# Fitting a nanobody to a Flammeovirga DjlA-domain protein

The surface in question is a patch of helices and adjoining loops on a co-chaperone DjlA N-terminal domain-containing protein from Flammeovirga. The binder is a 124-residue nanobody, whose three binding loops are called CDR1, CDR2 and CDR3. All structures and binding effects here are computed, not measured at the bench.

Target sequence: MNTLPKDLTILETFNFSADEKLSILRFSNMIAAADGKVHKGEITFMVDLIENLKLPISAPLEANNLSFDDVASTIKKMTINKKVLAFEIFKSMIESDNEVHEKEVKIFHKLRMMIDPKKNLNI

Starting nanobody: QVQLQQSGGGLVQAGGSLRLSCAASGRTDSIFLLGWFRQAPGKEREFVGGIIPLFGRITYADSVRGRFTISRDDAKATVYLQMNSLKPEDTAVYYCATTTNLRNYDSAEKMEIWGQGTQVTVSS

Numbering runs sequentially along each chain, without an antibody scheme. Every substitution is in the nanobody, and each variant is made from and compared with the working design, the best so far. At first that is the starting sequence, which has no reliable placement on the target.

1. In which direction does F55→I push predicted binding? Downward. This CDR2 substitution trades an aromatic ring for a smaller, branched side chain. Neither version settles reliably on the target, so contacts cannot explain the drop.

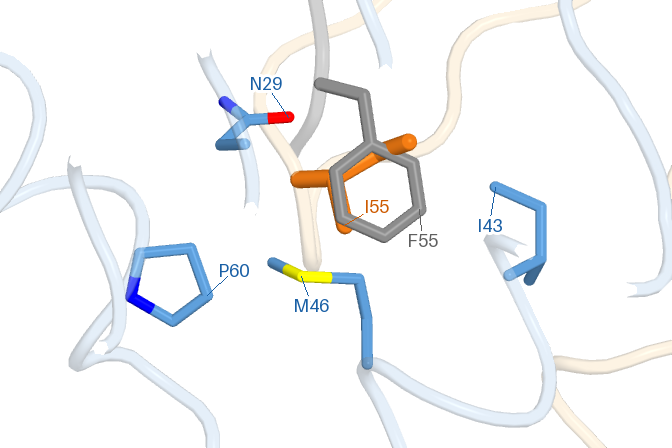
F55→I near target N29, I43, M46 and P60, with the old side chain gray, the new one orange and target residues blue. Dashes in these pictures mark polar contacts in a single prediction; the description keeps to bonds found in a majority of the models.

2. Would one expect the D106→N variant to bind better or worse than the working design? Weaker binding is expected. Asparagine keeps the shape of this CDR3 residue but drops its negative charge. The charge may therefore matter, though the placement is too uncertain to name a partner.

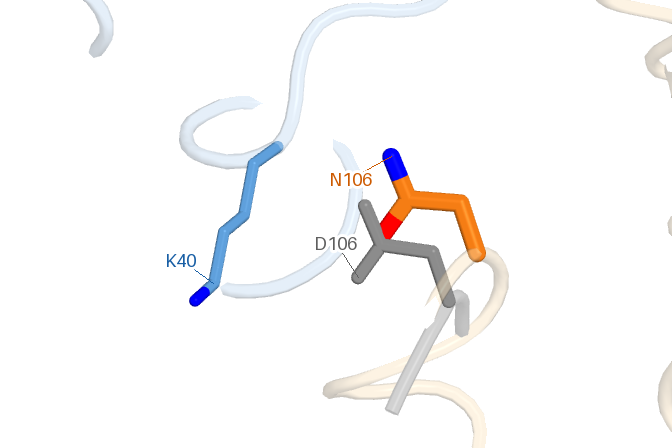
D106→N beside target K40.

3. Is R57→Q good or bad news for binding? Bad news: predicted binding suffers. This CDR2 position loses its positive charge but stays polar, and the nanobody still has no dependable contacts to interpret.

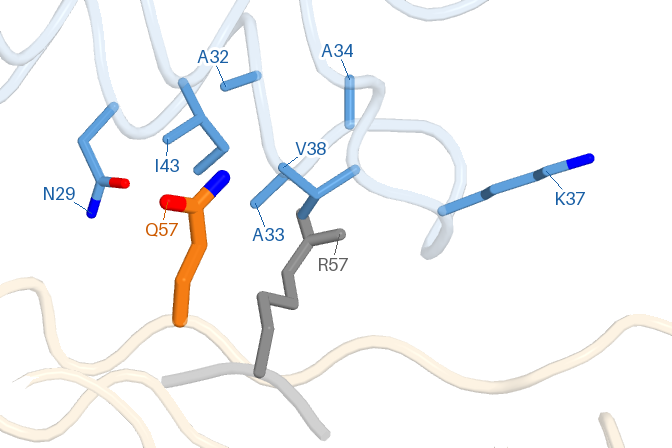
R57→Q with target residues including A32, A33 and V38.

4. How does predicted affinity change with R103→G? It falls. Glycine removes a long, charged side chain from CDR3 and loosens the backbone. Without a settled placement, neither effect can be singled out.

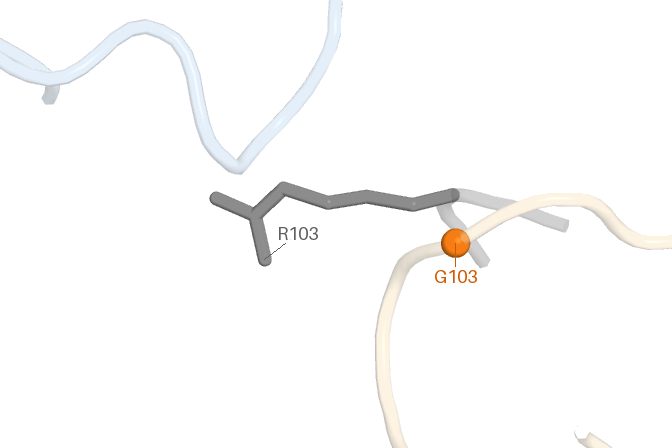
R103→G, with the old binder laid onto the new pose and no target residue close enough to draw.

5. How should the R103→P variant rank against the working design? Below it in predicted binding, again with no clear placement. Proline stiffens a backbone where glycine loosens it, so their shared loss of arginine is the simpler explanation.

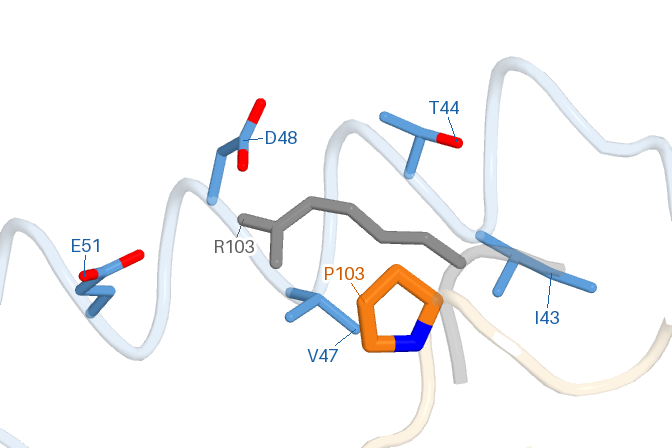
R103→P near target I43, T44, V47, D48 and E51.

6. Is the R57→L variant a weaker or stronger partner for the target? Stronger, the prediction says. The nanobody now takes a definite position, with its L57 against target A32, A33 and V38. These small, nonpolar side chains probably suit leucine better than charged arginine or polar glutamine. R57→L joins the working design.

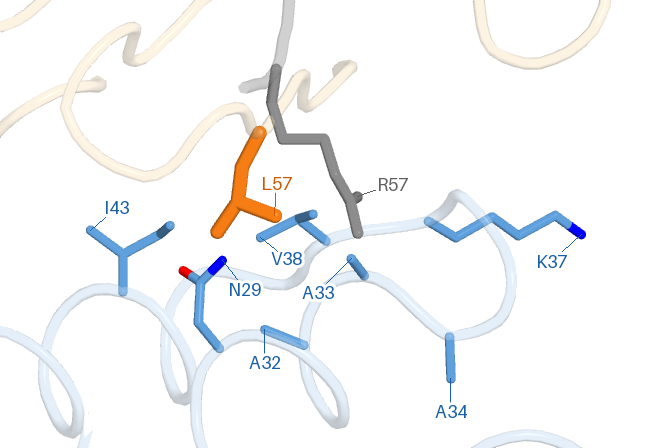
R57→L with target residues including A32, A33 and V38.

7. Which way does Y105→M move predicted binding? Down. In CDR3, Y105 lies against target K40 and I43 and hydrogen-bonds to the K40 backbone. Methionine keeps only the I43 contact, suggesting that a slim, flexible chain cannot stand in for the broad tyrosine ring.

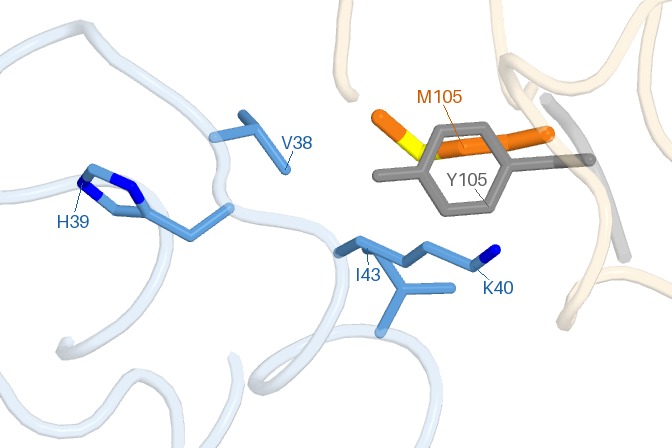
Y105→M near target V38, H39, K40 and I43.

8. Should we anticipate tighter or looser binding from L57→D? Far looser binding is predicted. Leucine's fit against target A32, A33 and V38 is gone, and the whole placement becomes uncertain again. Burying a carboxylate against nonpolar groups is likely costly, since nothing replaces the water it gives up.

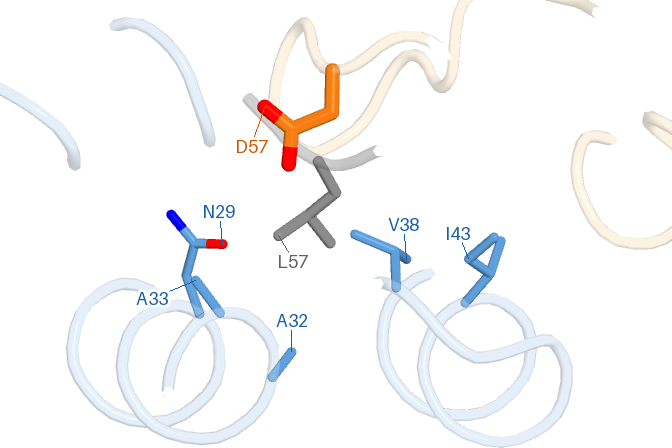
L57→D near target N29, A32, A33, V38 and I43.

9. What kind of news is R103→Y for binding? Very bad news, as modelled. The binder's R103 leans on target V47 and forms salt bridges with D48 and E51, whereas the tyrosine variant has no reliable placement. Arginine seems to do two jobs, offering its hydrocarbon stem to the valine and its positive tip to the acids. Tyrosine cannot supply that charge.

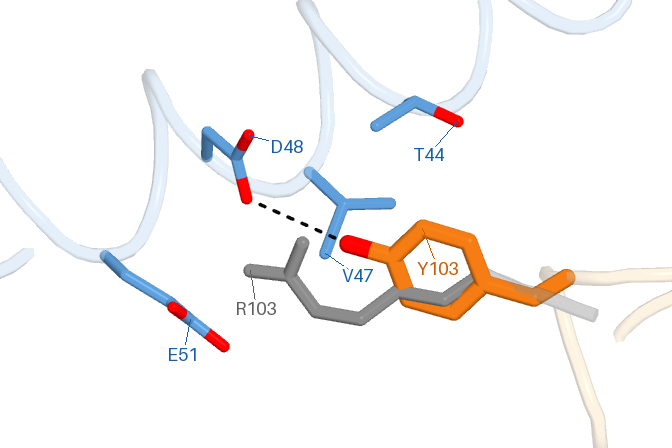
R103→Y near target T44, V47, D48 and E51.

10. What happens to predicted affinity with K110→A? It rises sharply. Neither lysine nor alanine at this CDR3 position touches the target consistently, but elsewhere the binder's framework residue R65 gains a contact with target H39. The effect may be indirect, through loop shape or overall charge, and the contacts do not explain its size. K110→A is carried forward alongside R57→L.

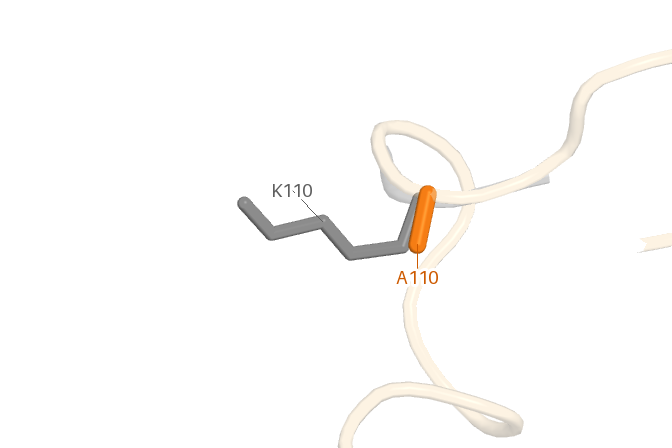
K110→A, with no target residue close enough to draw.

11. Where does T59→D rank against the working design? Lower in predicted binding. In CDR2, T59 hydrogen-bonds to the backbone of target V38 and touches both V38 and I43, while aspartate keeps only the packing against V38. The binder's R65 also leaves target H39, and its Y105 loses the hydrogen bond to target K40. New contacts from binder F55 to target N29 and I43 apparently do not compensate.

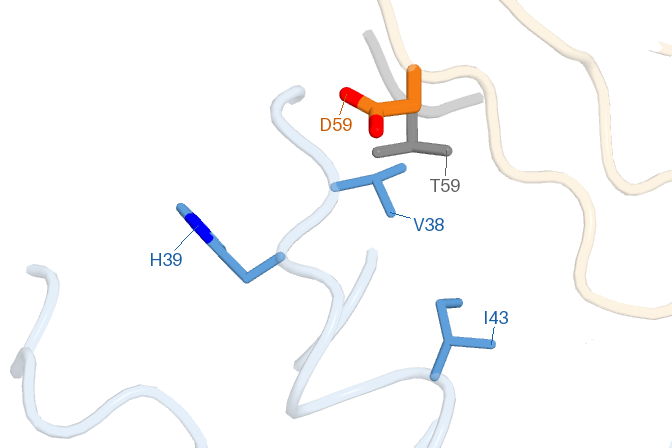
T59→D beside target V38, H39 and I43.

12. Does N101→S make a weaker or stronger partner? A stronger one, by prediction. This CDR3 position has no lasting target contact before or after. Elsewhere, F32 in CDR1 gains a contact with target I43, while binder Y105 loses its hydrogen bond to the target K40 backbone. The smaller serine may let the loops settle differently. N101→S stays in the working design.

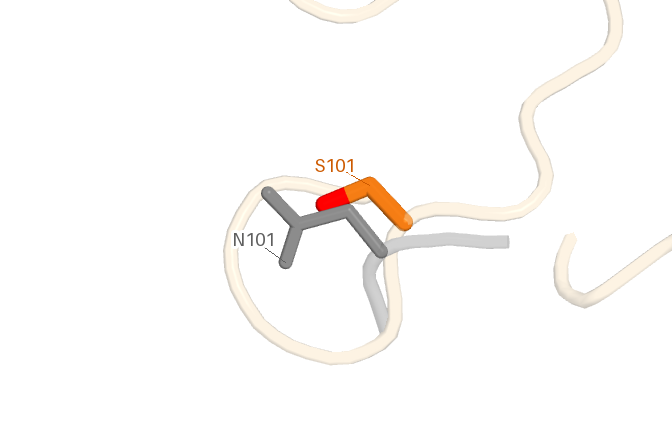
N101→S, with no target residue close enough to draw.

13. In which direction does L54→E send predicted binding? Steeply downward. L54 in CDR2 nestles against target I57, P60 and L61, and glutamate reaches only L61. Binder F32 also comes off target I43, although binder Y105 regains its hydrogen bond. A charged group is probably a poor match for this greasy cluster.

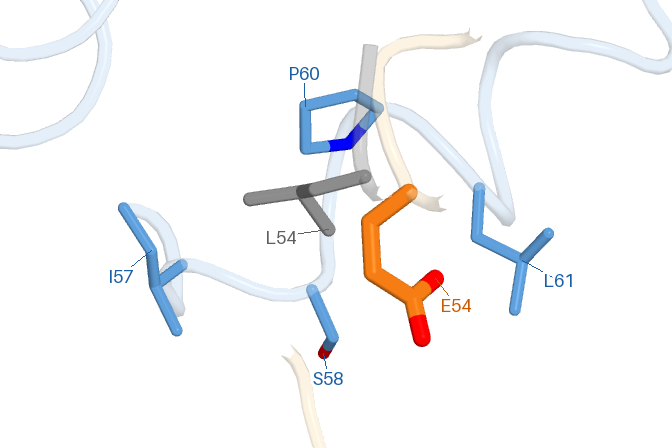
L54→E near target I57, S58, P60 and L61.

14. Would one expect Y105→E to bind better or worse? Much worse binding is expected. Tyrosine rests on target K40 and I43, but glutamate holds no steady contact, and the nanobody shifts. Some contacts appear elsewhere, yet binder T59, R65 and D106 lose their packing against target I43, H39 and K40, respectively. Even with a lysine nearby, the ring's surface seems more useful than a negative charge.

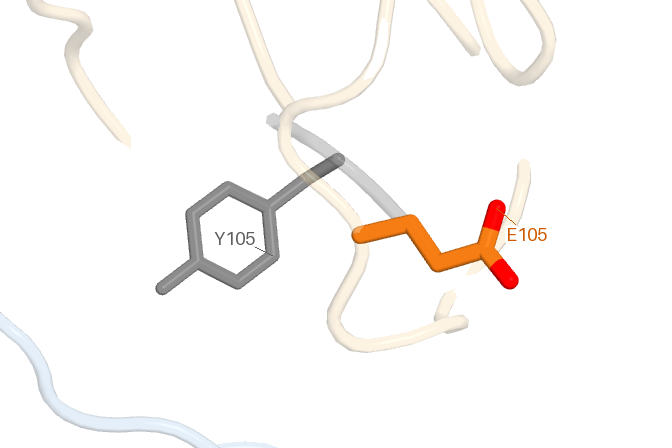
Y105→E, with the old binder laid onto the new pose and no target residue close enough to draw.

15. Is T59→S welcome or unwelcome news? Unwelcome: predicted binding weakens. Serine only grazes target V38, giving up threonine's hydrogen bond to that backbone and its contact with target I43. Binder R65 also parts from target H39. Since serine retains a hydroxyl, threonine's methyl group may both fill space and hold the hydroxyl in position.

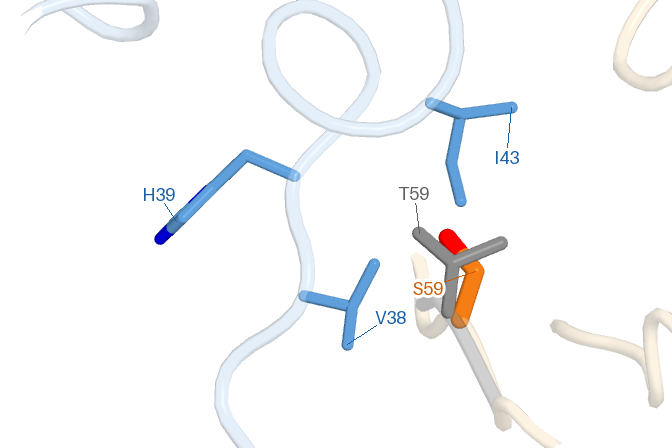
T59→S beside target V38, H39 and I43.

16. How does predicted affinity respond to L57→V? It holds about steady. The shorter valine keeps target A33 and V38 but no longer reaches A32. Nonpolar character seems to count for more here than exact length. With no clear gain, the working design keeps leucine.

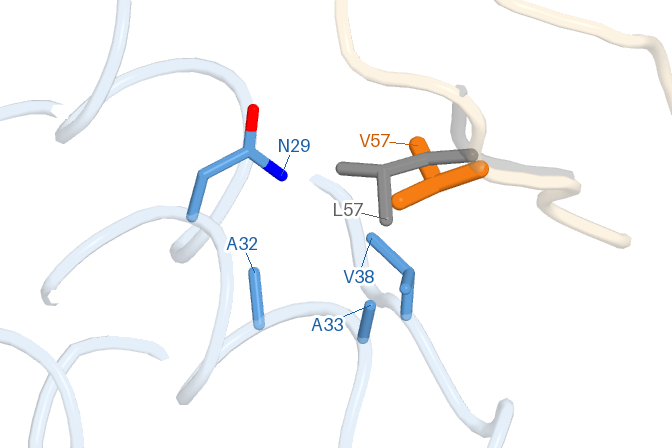
L57→V near target N29, A32, A33 and V38.

17. How does F55→Y rank against the working design? Below it in predicted binding. Both rings touch target M46, V47, I50 and P60, and both residues hydrogen-bond through their backbone to target N29. The losses fall on neighbors: binder L54 leaves target P60, and binder R103 leaves target V47. The added hydroxyl may nudge a snug, nonpolar arrangement apart.

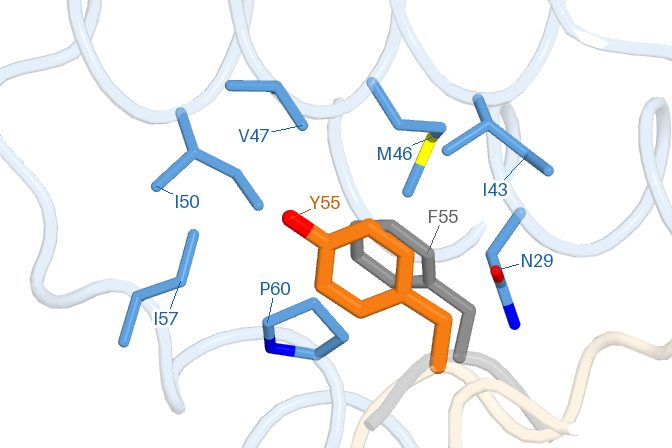
F55→Y with target residues including N29, M46, V47, I50 and P60.

The best design overall is R57→L + N101→S + K110→A. It is predicted to bind far better than the start, and its modelled interface is well defined.

Final nanobody: QVQLQQSGGGLVQAGGSLRLSCAASGRTDSIFLLGWFRQAPGKEREFVGGIIPLFGLITYADSVRGRFTISRDDAKATVYLQMNSLKPEDTAVYYCATTTSLRNYDSAEAMEIWGQGTQVTVSS

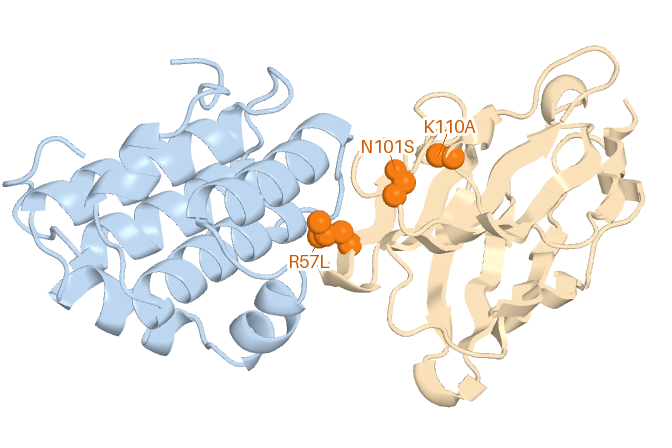
The whole final complex, with the target pale blue, the binder pale orange and side chains that differ from the start as orange spheres.

What does this target want from a binder? The predictions favor a nonpolar core built mostly from CDR2: leucine at 54 for target I57, P60 and L61, phenylalanine at 55 for target M46, V47, I50 and P60, and leucine or valine at 57 for target A33 and V38. Binder F32, I52 and L102 add to that core, though no variant tests them.

Around the core, they favor threonine at binder position 59 to bond with the target V38 backbone, tyrosine at 105 to cover target K40 and I43, and matched charges, with binder R103 facing target D48 and E51 and binder D106 facing target K40. Smaller residues at binder positions 101 and 110 are favored too, apparently indirectly.

The predictions argue against acids at binder positions 54, 57, 59 and 105, and against removing the charges at 103 and 106. Even close relatives deserve caution, since an extra hydroxyl at 55 or a missing methyl at 59 is enough to lower predicted binding.